Tuning a minibinder against a glycerol-3-phosphate dehydrogenase

The surface this binder covers on Leptospira interrogans glycerol-3-phosphate dehydrogenase is mostly helical, with greasy side chains set among serines and charged groups. The binder is a 63-residue miniprotein.

Target: MASSGTQSIEIFETLFCGSRNHTKTYEDLIGLEVSGAMKNPIAIACGIASGIPECGSNFEGELISLGYSEIITLLKALEIPIQPVQEYGLADLIASCTSRYSRNKAYGHRFVHKLISGEDRPNLIERIELFFNPAEFIQKEVSQSESHVEGAFALASIISLAEEKKVEIPLYDTLFQILTRRVSPTELIRFVSKSTSDEVHHISKIATKRSGLGMDFGKKISRKP

Starting binder: MKKYKPLLDYLDANPSGKIDMSMSEIALSYVVAKNLLTKKEQEKFEKQVKKGIKSGKIKIYKN

Modelled complex:
Amino acid sequence: MASSGTQSIEIFETLFCGSRNHTKTYEDLIGLEVSGAMKNPIAIACGIASGIPECGSNFEGELISLGYSEIITLLKALEIPIQPVQEYGLADLIASCTSRYSRNKAYGHRFVHKLISGEDRPNLIERIELFFNPAEFIQKEVSQSESHVEGAFALASIISLAEEKKVEIPLYDTLFQILTRRVSPTELIRFVSKSTSDEVHHISKIATKRSGLGMDFGKKISRKP
Amino acid sequence: MKKYKPLLDYLDANPSGKIDMSMSEIALSYVVAKNLLTKKEQEKFEKQVKKGIKSGKIKIYKN
Repeated sequence: MASSGTQSIEIFETLFCGSRNHTKTYEDLIGLEVSGAMKNPIAIACGIASGIPECGSNFEGELISLGYSEIITLLKALEIPIQPVQEYGLADLIASCTSRYSRNKAYGHRFVHKLISGEDRPNLIERIELFFNPAEFIQKEVSQSESHVEGAFALASIISLAEEKKVEIPLYDTLFQILTRRVSPTELIRFVSKSTSDEVHHISKIATKRSGLGMDFGKKISRKP
Repeated sequence: MKKYKPLLDYLDANPSGKIDMSMSEIALSYVVAKNLLTKKEQEKFEKQVKKGIKSGKIKIYKN
């Protein structure tokens, strides 16, 4: 457990100076904190799902399960020990994605609400920024919304790491495309089981119509077994 | 390849700005710097973050 201020400076110096000393304390800190950063976009995805009419807890549960596996995939590619995440990270992820007090989840829910209600109306300047500087646009947008929404800031970094390590984290990629208005929030349907997707697909056609971005939804394949 | 260096890019674009960061965000920024930046760029990153913390431009909080 770290506190702010002077200890934060010391911890940051330890991260940079201690990278060659692979101590257990260093490895545990990196694993726990990076996994903490990676859980926040998954909470946003759960918030988006909660804003799609009649999406149930099965949909969010399947997103949580996939998000956990993608966290593990990236940590392995970064050669960060996964044991702290296996011991503590799943419960923390579930809590973040199911809490009504999560700022990341609330942001995702409001995002979908604005799309459905027609309140999401970027002007010409904003459309240009979304096209050329999508990560900066998201950061600006969340700064205006009240409080720090860590998942939006972390998302571009997570994607950049996955690209560098040449690993696939499609849930994170899809979330970025949703938040940058490249695809409809209903793209999340491809990550759930067939029975869940049949129920959500019928209902979410209305939400996709309202988004105005209606990307062709590639043929979905269940990835589970 | 798209390289997102959010803390460095933010500080460069907002020289008078402030940023609140969690421990998770600073750890992620370190991992980004270690894997995506050259050694010289990592040294610049370290100096800029230390300076930002000392001046109050970067505030780190426990999430």

Every structure and binding outcome here is computed, not measured. Each step makes substitutions in the parent, the best binder so far, which stays in place unless beaten.

We begin with p.Glu25Ala, p.Ile60Leu and p.Tyr61Met. Glu25 and Tyr61 hydrogen-bond to the target's His148 and Glu150 respectively, and Ile60 rests on its Ser8. The trio seems to diminish predicted affinity. Leu60 shifts to target Ile9, while Ala25 and Met61 find no lasting partner, so the missing hydrogen bonds may be the cost.

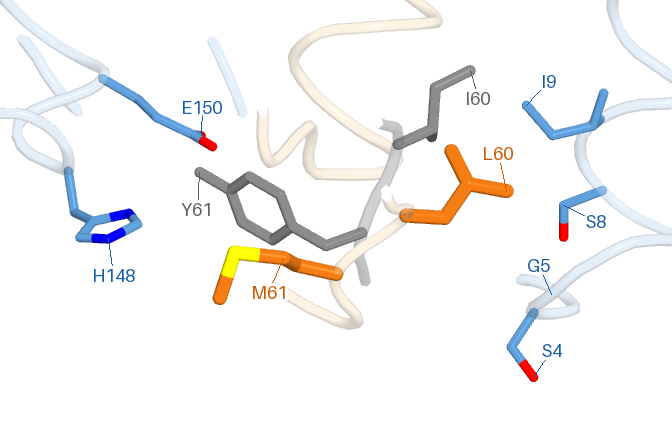
p.Ile60Leu and p.Tyr61Met near Ser8, Ile9 and Glu150, with old side chains gray, new ones orange and target residues blue. These views use one predicted model apiece and draw its polar contacts as dashes; only those that persist from model to model count as bonds in the text.

Next come p.Lys2Asn, p.Asp20Asn and p.Leu36Ser. Lys2 and Asp20 only graze the target, while Leu36 lies against its Ser160 and Glu164. It would seem that these leave predicted affinity lower. Ser36 merely brushes target Glu164, probably too small to cover that patch.

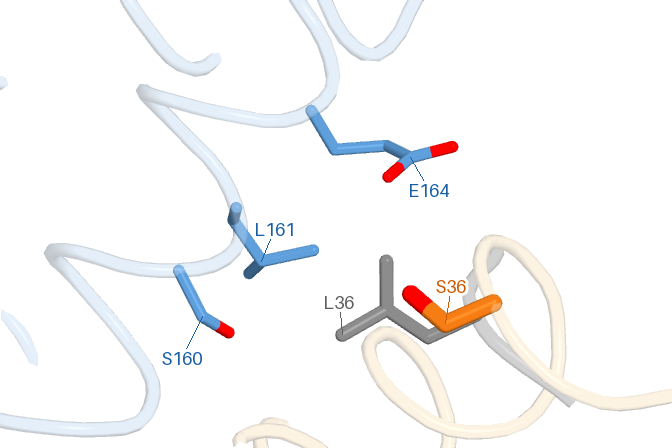
p.Leu36Ser beside target Ser160, Leu161 and Glu164.

With p.Tyr10Arg and p.Tyr30Gln, one tyrosine has no steady contact and the other, Tyr30, leans on target Phe16 and Ser19. Modelled affinity moves upward, and this becomes the parent. Arg10 reaches target Phe153, and Gln30 keeps Phe16. Arginine stacks well on aromatic rings, though either substitution could be responsible.

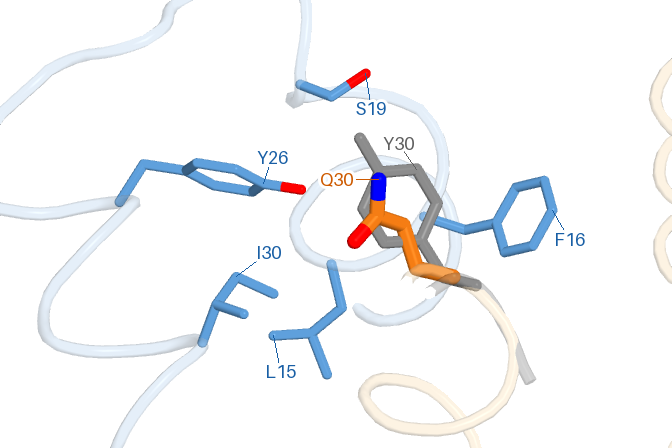
p.Tyr30Gln beside target Phe16, Ser19 and Tyr26.

Then come p.Ser24Ala, p.Leu28Ile and p.Lys62Glu. Ser24 hydrogen-bonds to target Glu33, Leu28 nestles against its Ala37, Ala154 and Ile158, and Lys62 skims its Ile11. The binder is predicted to hold on far more loosely than the parent. No reliable docked arrangement emerges; losing the serine hydroxyl is one plausible cause.

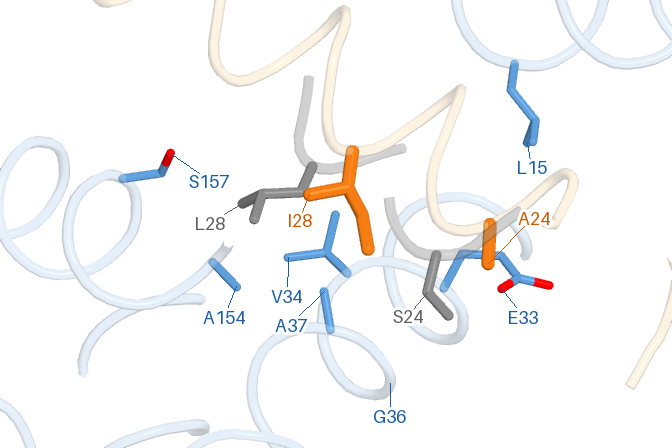
p.Leu28Ile and p.Ser24Ala overlaid on the parent's pose, near target Glu33, Ala37 and Ala154.

The substitutions p.Arg10Thr, p.Ala33Ile and p.Lys62Gly alter residues touching target Phe153, Phe16 and, faintly, Ile11. They seem to diminish predicted affinity sharply. The binder's placement becomes uncertain, perhaps because threonine lacks arginine's reach or isoleucine crowds an alanine-sized space.

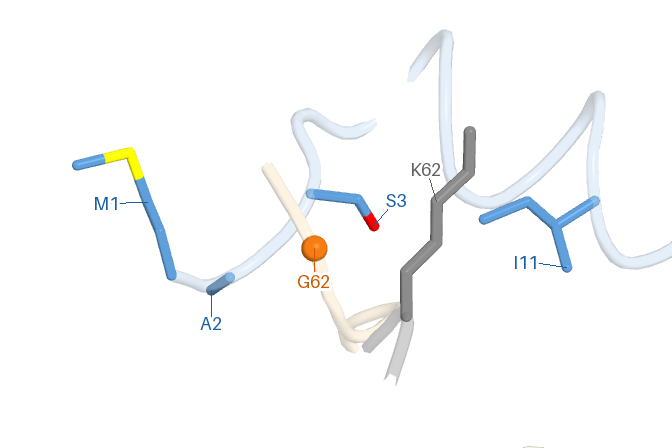
p.Lys62Gly overlaid on the parent's pose, near target Ser3 and Ile11.

Within the binder's second helix we have p.Met23Lys, p.Ser29Pro and p.Asn35Pro. Met23 lies on target Leu15 and Glu33, Ser29 grazes its Phe16, and Asn35 touches its Leu161 and hydrogen-bonds to Lys165. These appear to leave computed affinity much lower. No convincing complex forms, and the prolines likely disrupt the helix.

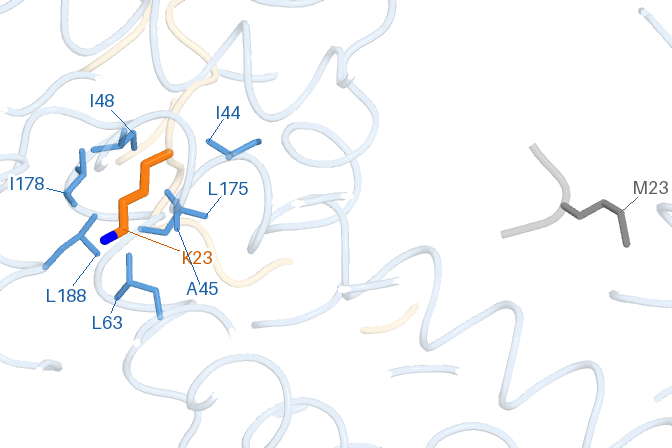
p.Met23Lys overlaid on the parent's pose, with target Ile44, Ile48 and Leu175 drawn.

Now take p.Asp9His, p.Ala27Gln and p.Ile53Leu. Asp9 has no regular partner, Ala27 sits against target Glu33, and Ile53 covers its Gly5, Ser8 and Ile9. Predicted affinity moves steeply downward. There is no trustworthy pose to inspect, but glutamine may not fit where alanine did.

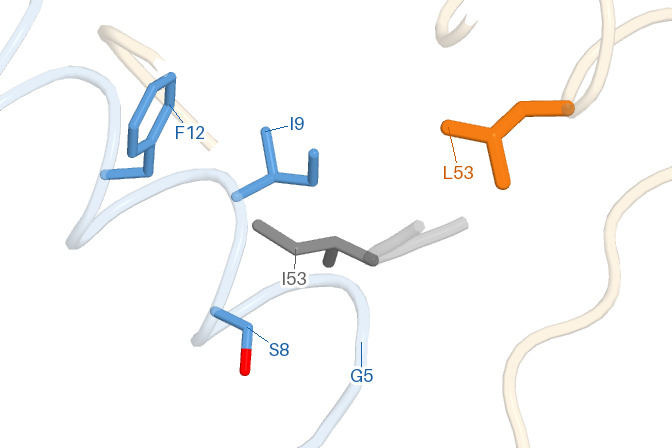
p.Ile53Leu overlaid on the parent's pose, near target Gly5, Ser8, Ile9 and Phe12.

Asp9 and Ile53 change again in p.Asp9Lys, p.Arg10Phe and p.Ile53Phe, along with the arginine on target Phe153. The modelled grip is far looser than the parent's. Lys9 gains a salt bridge to target Glu136 and Phe10 keeps Phe153, but Phe53 trades its old partners for Phe12. Binder Ile60 also loses a backbone hydrogen bond to target Ser8, suggesting the ring disturbs this corner.

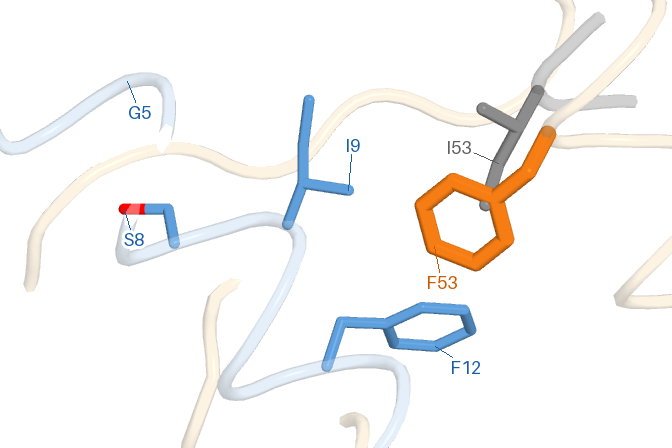
p.Ile53Phe beside target Ser8, Ile9 and Phe12.

The pair p.Pro6Ala and p.Ser29Asn replaces residues that only brush target Ser157 and Phe16. It seems to leave predicted affinity intact, so the parent stays. Ala6 grazes target Gln139 and Asn29 grazes Phe16, probably too lightly to matter.

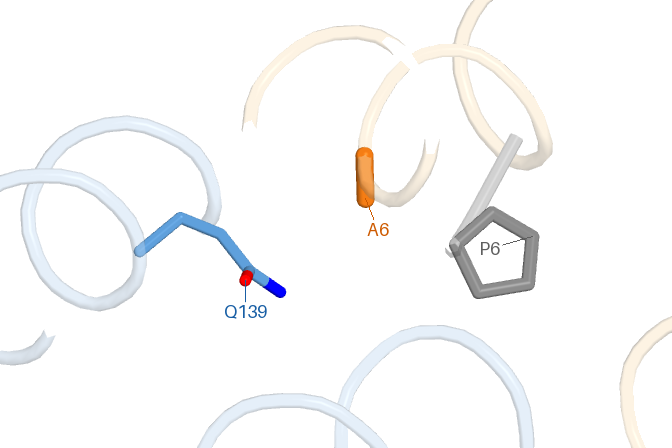
p.Pro6Ala near target Gln139, with the parent overlaid on the new pose.

Next, p.Pro6Ala returns with p.Ile26Leu and p.Lys59Asn. Ile26 contacts target Phe12 and Leu15, and Lys59 skims its Ser8. It would seem that this set leaves computed affinity higher, making a new parent. Leu26 adds target Phe16, while Ala6 and Asn59 touch only lightly. Leucine's shape may suit this greasy patch better, though it is not tested alone.

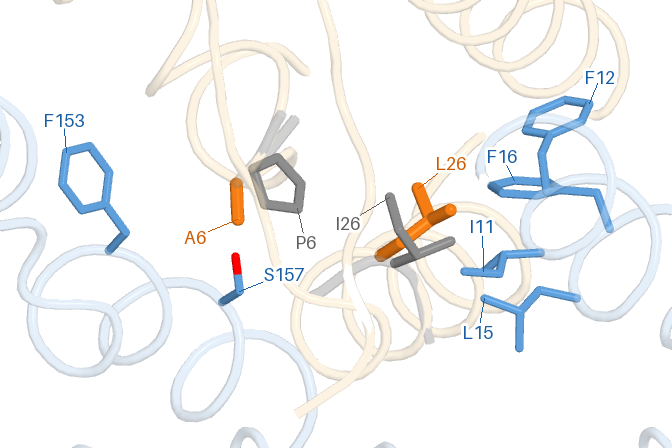
p.Ile26Leu and p.Pro6Ala with target Phe12, Leu15, Phe16 and Phe153.

With p.Ser24Gly, p.Ala27Pro and p.Val32Leu, the old residues are the serine bonded to target Glu33, the alanine on its Leu15 and Glu33, and the valine on its Leu161. Expected affinity falls a long way. No dependable pose remains, plausibly because the hydroxyl is gone and glycine and proline both destabilize helices.

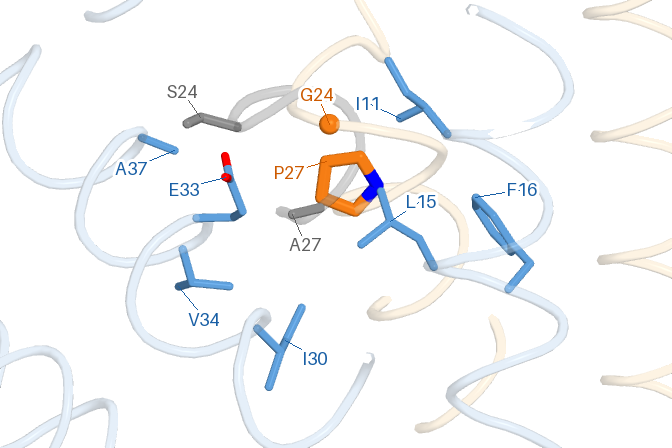
p.Ser24Gly and p.Ala27Pro overlaid on the parent's pose, near target Leu15, Glu33 and Ala37.

In p.Ala6Arg and p.Leu36Gln, Ala6 starts out brushing target Phe153 and Ser157, and Leu36 spans its Ser160, Leu161 and Glu164. The binder is predicted to hold on more loosely than the parent. Arg6 finds no partner, and Gln36 swaps the packing for a hydrogen bond to target Ser160. As with serine earlier, a polar group seems a poor replacement for leucine.

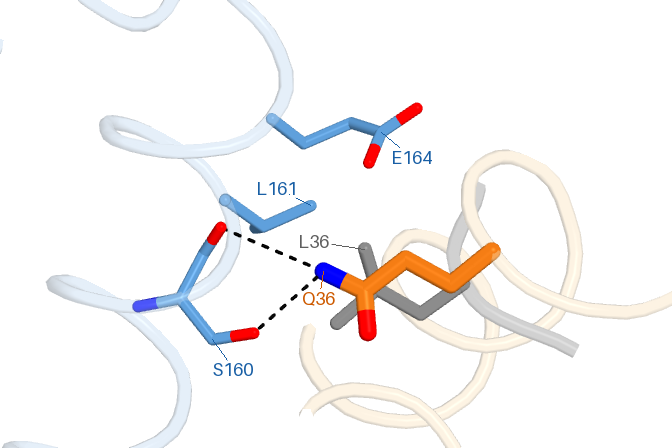
p.Leu36Gln beside target Ser160, Leu161 and Glu164.

The third helix receives p.Glu46Asp and p.Ile53Leu. Glu46 touches target Phe16 and forms a salt bridge with its Arg20, while Ile53 meets its Ser8, Ile9 and Phe12. The pair seems to diminish modelled affinity. Asp46 loses the bridge, presumably being too short, and Leu53 keeps only target Phe12.

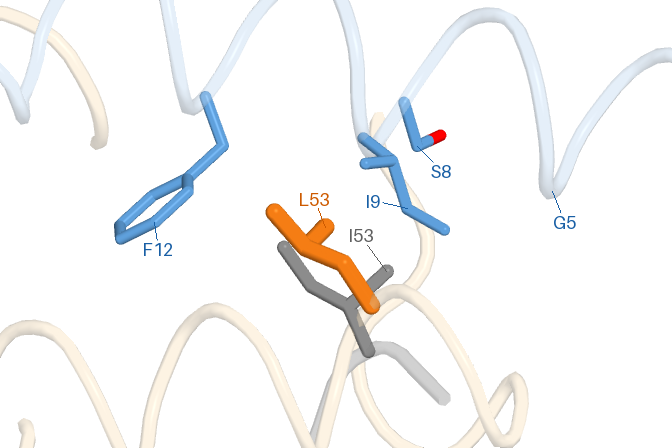
p.Ile53Leu beside target Ser8, Ile9 and Phe12.

Now come p.Asn35His and p.Gln42Phe. Asn35 hydrogen-bonds to target Lys165, and Gln42 has no steady partner. These appear to leave predicted affinity about where it was, and are not kept. His35 lies against target Leu78 and Lys165, and Phe42 meets its Phe16, but the lost hydrogen bond may offset that packing.

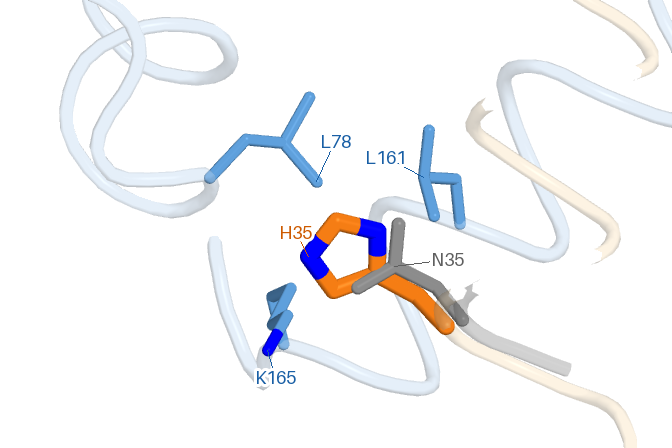
p.Asn35His beside target Leu78, Leu161 and Lys165.

Consider p.Glu25Gln, p.Leu26Tyr and p.Phe45Trp. Glu25 hydrogen-bonds to target His148 close to the like-charged Glu150, Leu26 covers target Phe12, Leu15 and Phe16, and Phe45 also meets Phe16. Computed affinity moves sharply downward. The binder shifts, Gln25 loses target His148, Tyr26 retains only Leu15, and Trp45 loses contact. The larger rings probably do not fit.

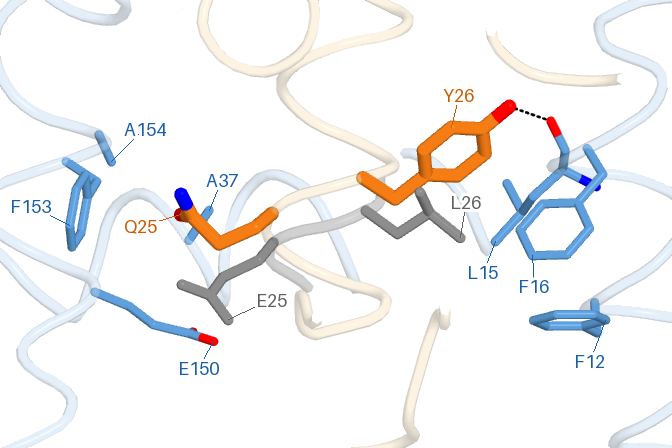
p.Leu26Tyr and p.Glu25Gln with target Phe12, Leu15, Phe16 and Glu150.

Then p.Asn35His and p.Gln42Phe return with p.Pro15Ser, at a loop proline without steady target contact. The binder is predicted to hold on more tightly than the parent, and replaces it. His35 now both hydrogen-bonds to target Lys165 and packs against Leu78 and Leu161, and Phe42 again meets Phe16. Binder Lys3 and Tyr4 gain bonds to target Glu163 and Ser157. Ser15 is the only difference from the earlier pair, yet makes no contact itself; it may let the fold settle differently.

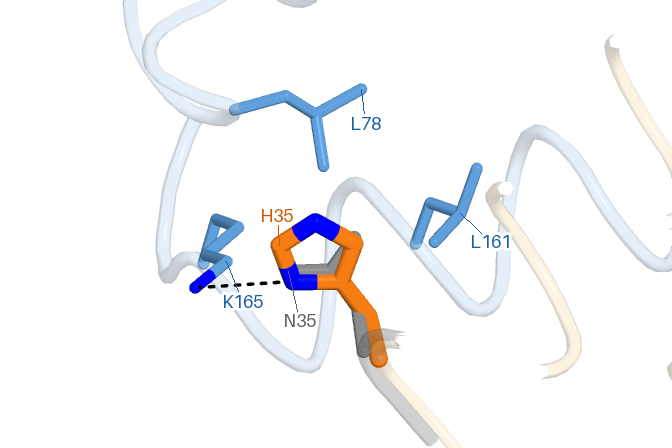
p.Asn35His with target Leu78, Leu161 and Lys165.

Next are p.Leu26Val, p.His35Thr and p.Ile60Leu. Leu26 rests on target Leu15 and Phe16, His35 has the contacts just described, and Ile60 touches target Ser8 and Ile11. They seem to diminish predicted affinity greatly. Val26 hardly reaches target Phe16, Thr35 loses Leu78 and Lys165, and Leu60 loses Ile11. The shorter side chains at 26 and 35 likely leave gaps.

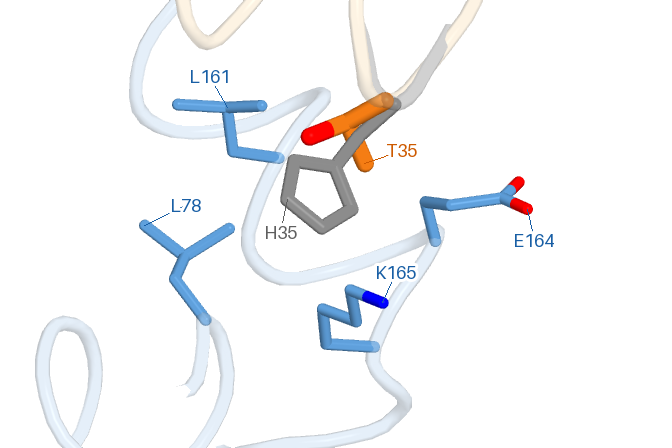
p.His35Thr beside target Leu78, Leu161, Glu164 and Lys165.

With p.Leu26Tyr and p.Leu28Phe, rings replace the leucines on target Leu15 and Phe16 and on target Ala37 and Ile158. It would seem that they leave modelled affinity lower. Phe28 spreads onto target Ala154, Ser157 and Leu161, but the binder shifts and Tyr26 loses contact, again suggesting excess bulk.

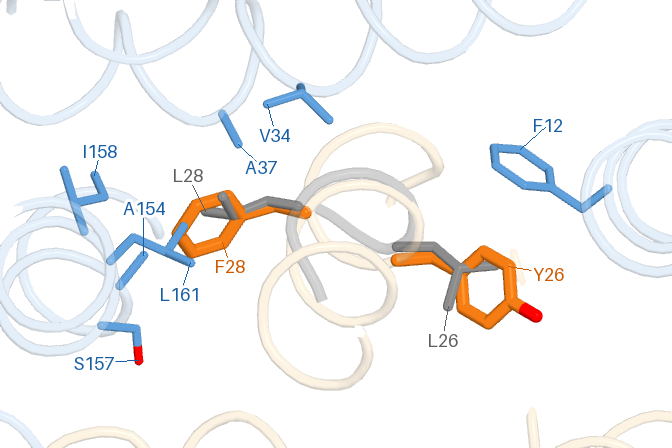
p.Leu28Phe and p.Leu26Tyr with target Phe12, Ala37, Ile158 and Leu161.

The best design carries p.Pro6Ala, p.Tyr10Arg, p.Pro15Ser, p.Ile26Leu, p.Tyr30Gln, p.Asn35His, p.Gln42Phe and p.Lys59Asn. It is predicted to bind far better than the start, with a confidently modelled interface.

Final binder: MKKYKALLDRLDANSSGKIDMSMSELALSQVVAKHLLTKKEFEKFEKQVKKGIKSGKINIYKN

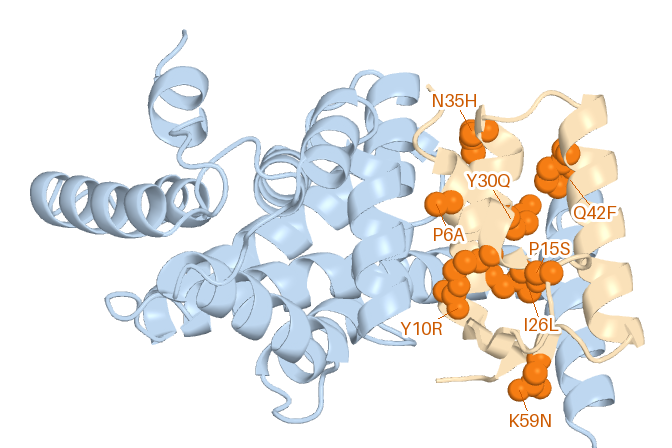
The final complex, target pale blue and binder pale orange, with side chains that differ from the start as orange spheres.

The substitutions came in groups, so individual preferences are inferences. The predictions favor an unbroken second helix carrying the interface, with Ser24 bonded to target Glu33, a small Ala27, and leucines at 26, 28 and 36 on the target's Leu15 and Phe16, Ala37 and Ile158, and Leu161, respectively. His35 offers both packing and a hydrogen bond at target Lys165.

Around that core, they favor binder Arg10 on target Phe153, phenylalanines at 42 and 45 on target Phe16, a glutamate at 46 long enough to reach target Arg20, and isoleucines at 53 and 60 near target Ser8. They argue against prolines in the second helix, polar replacements at 36, and larger rings at 26, 28, 45 or 53.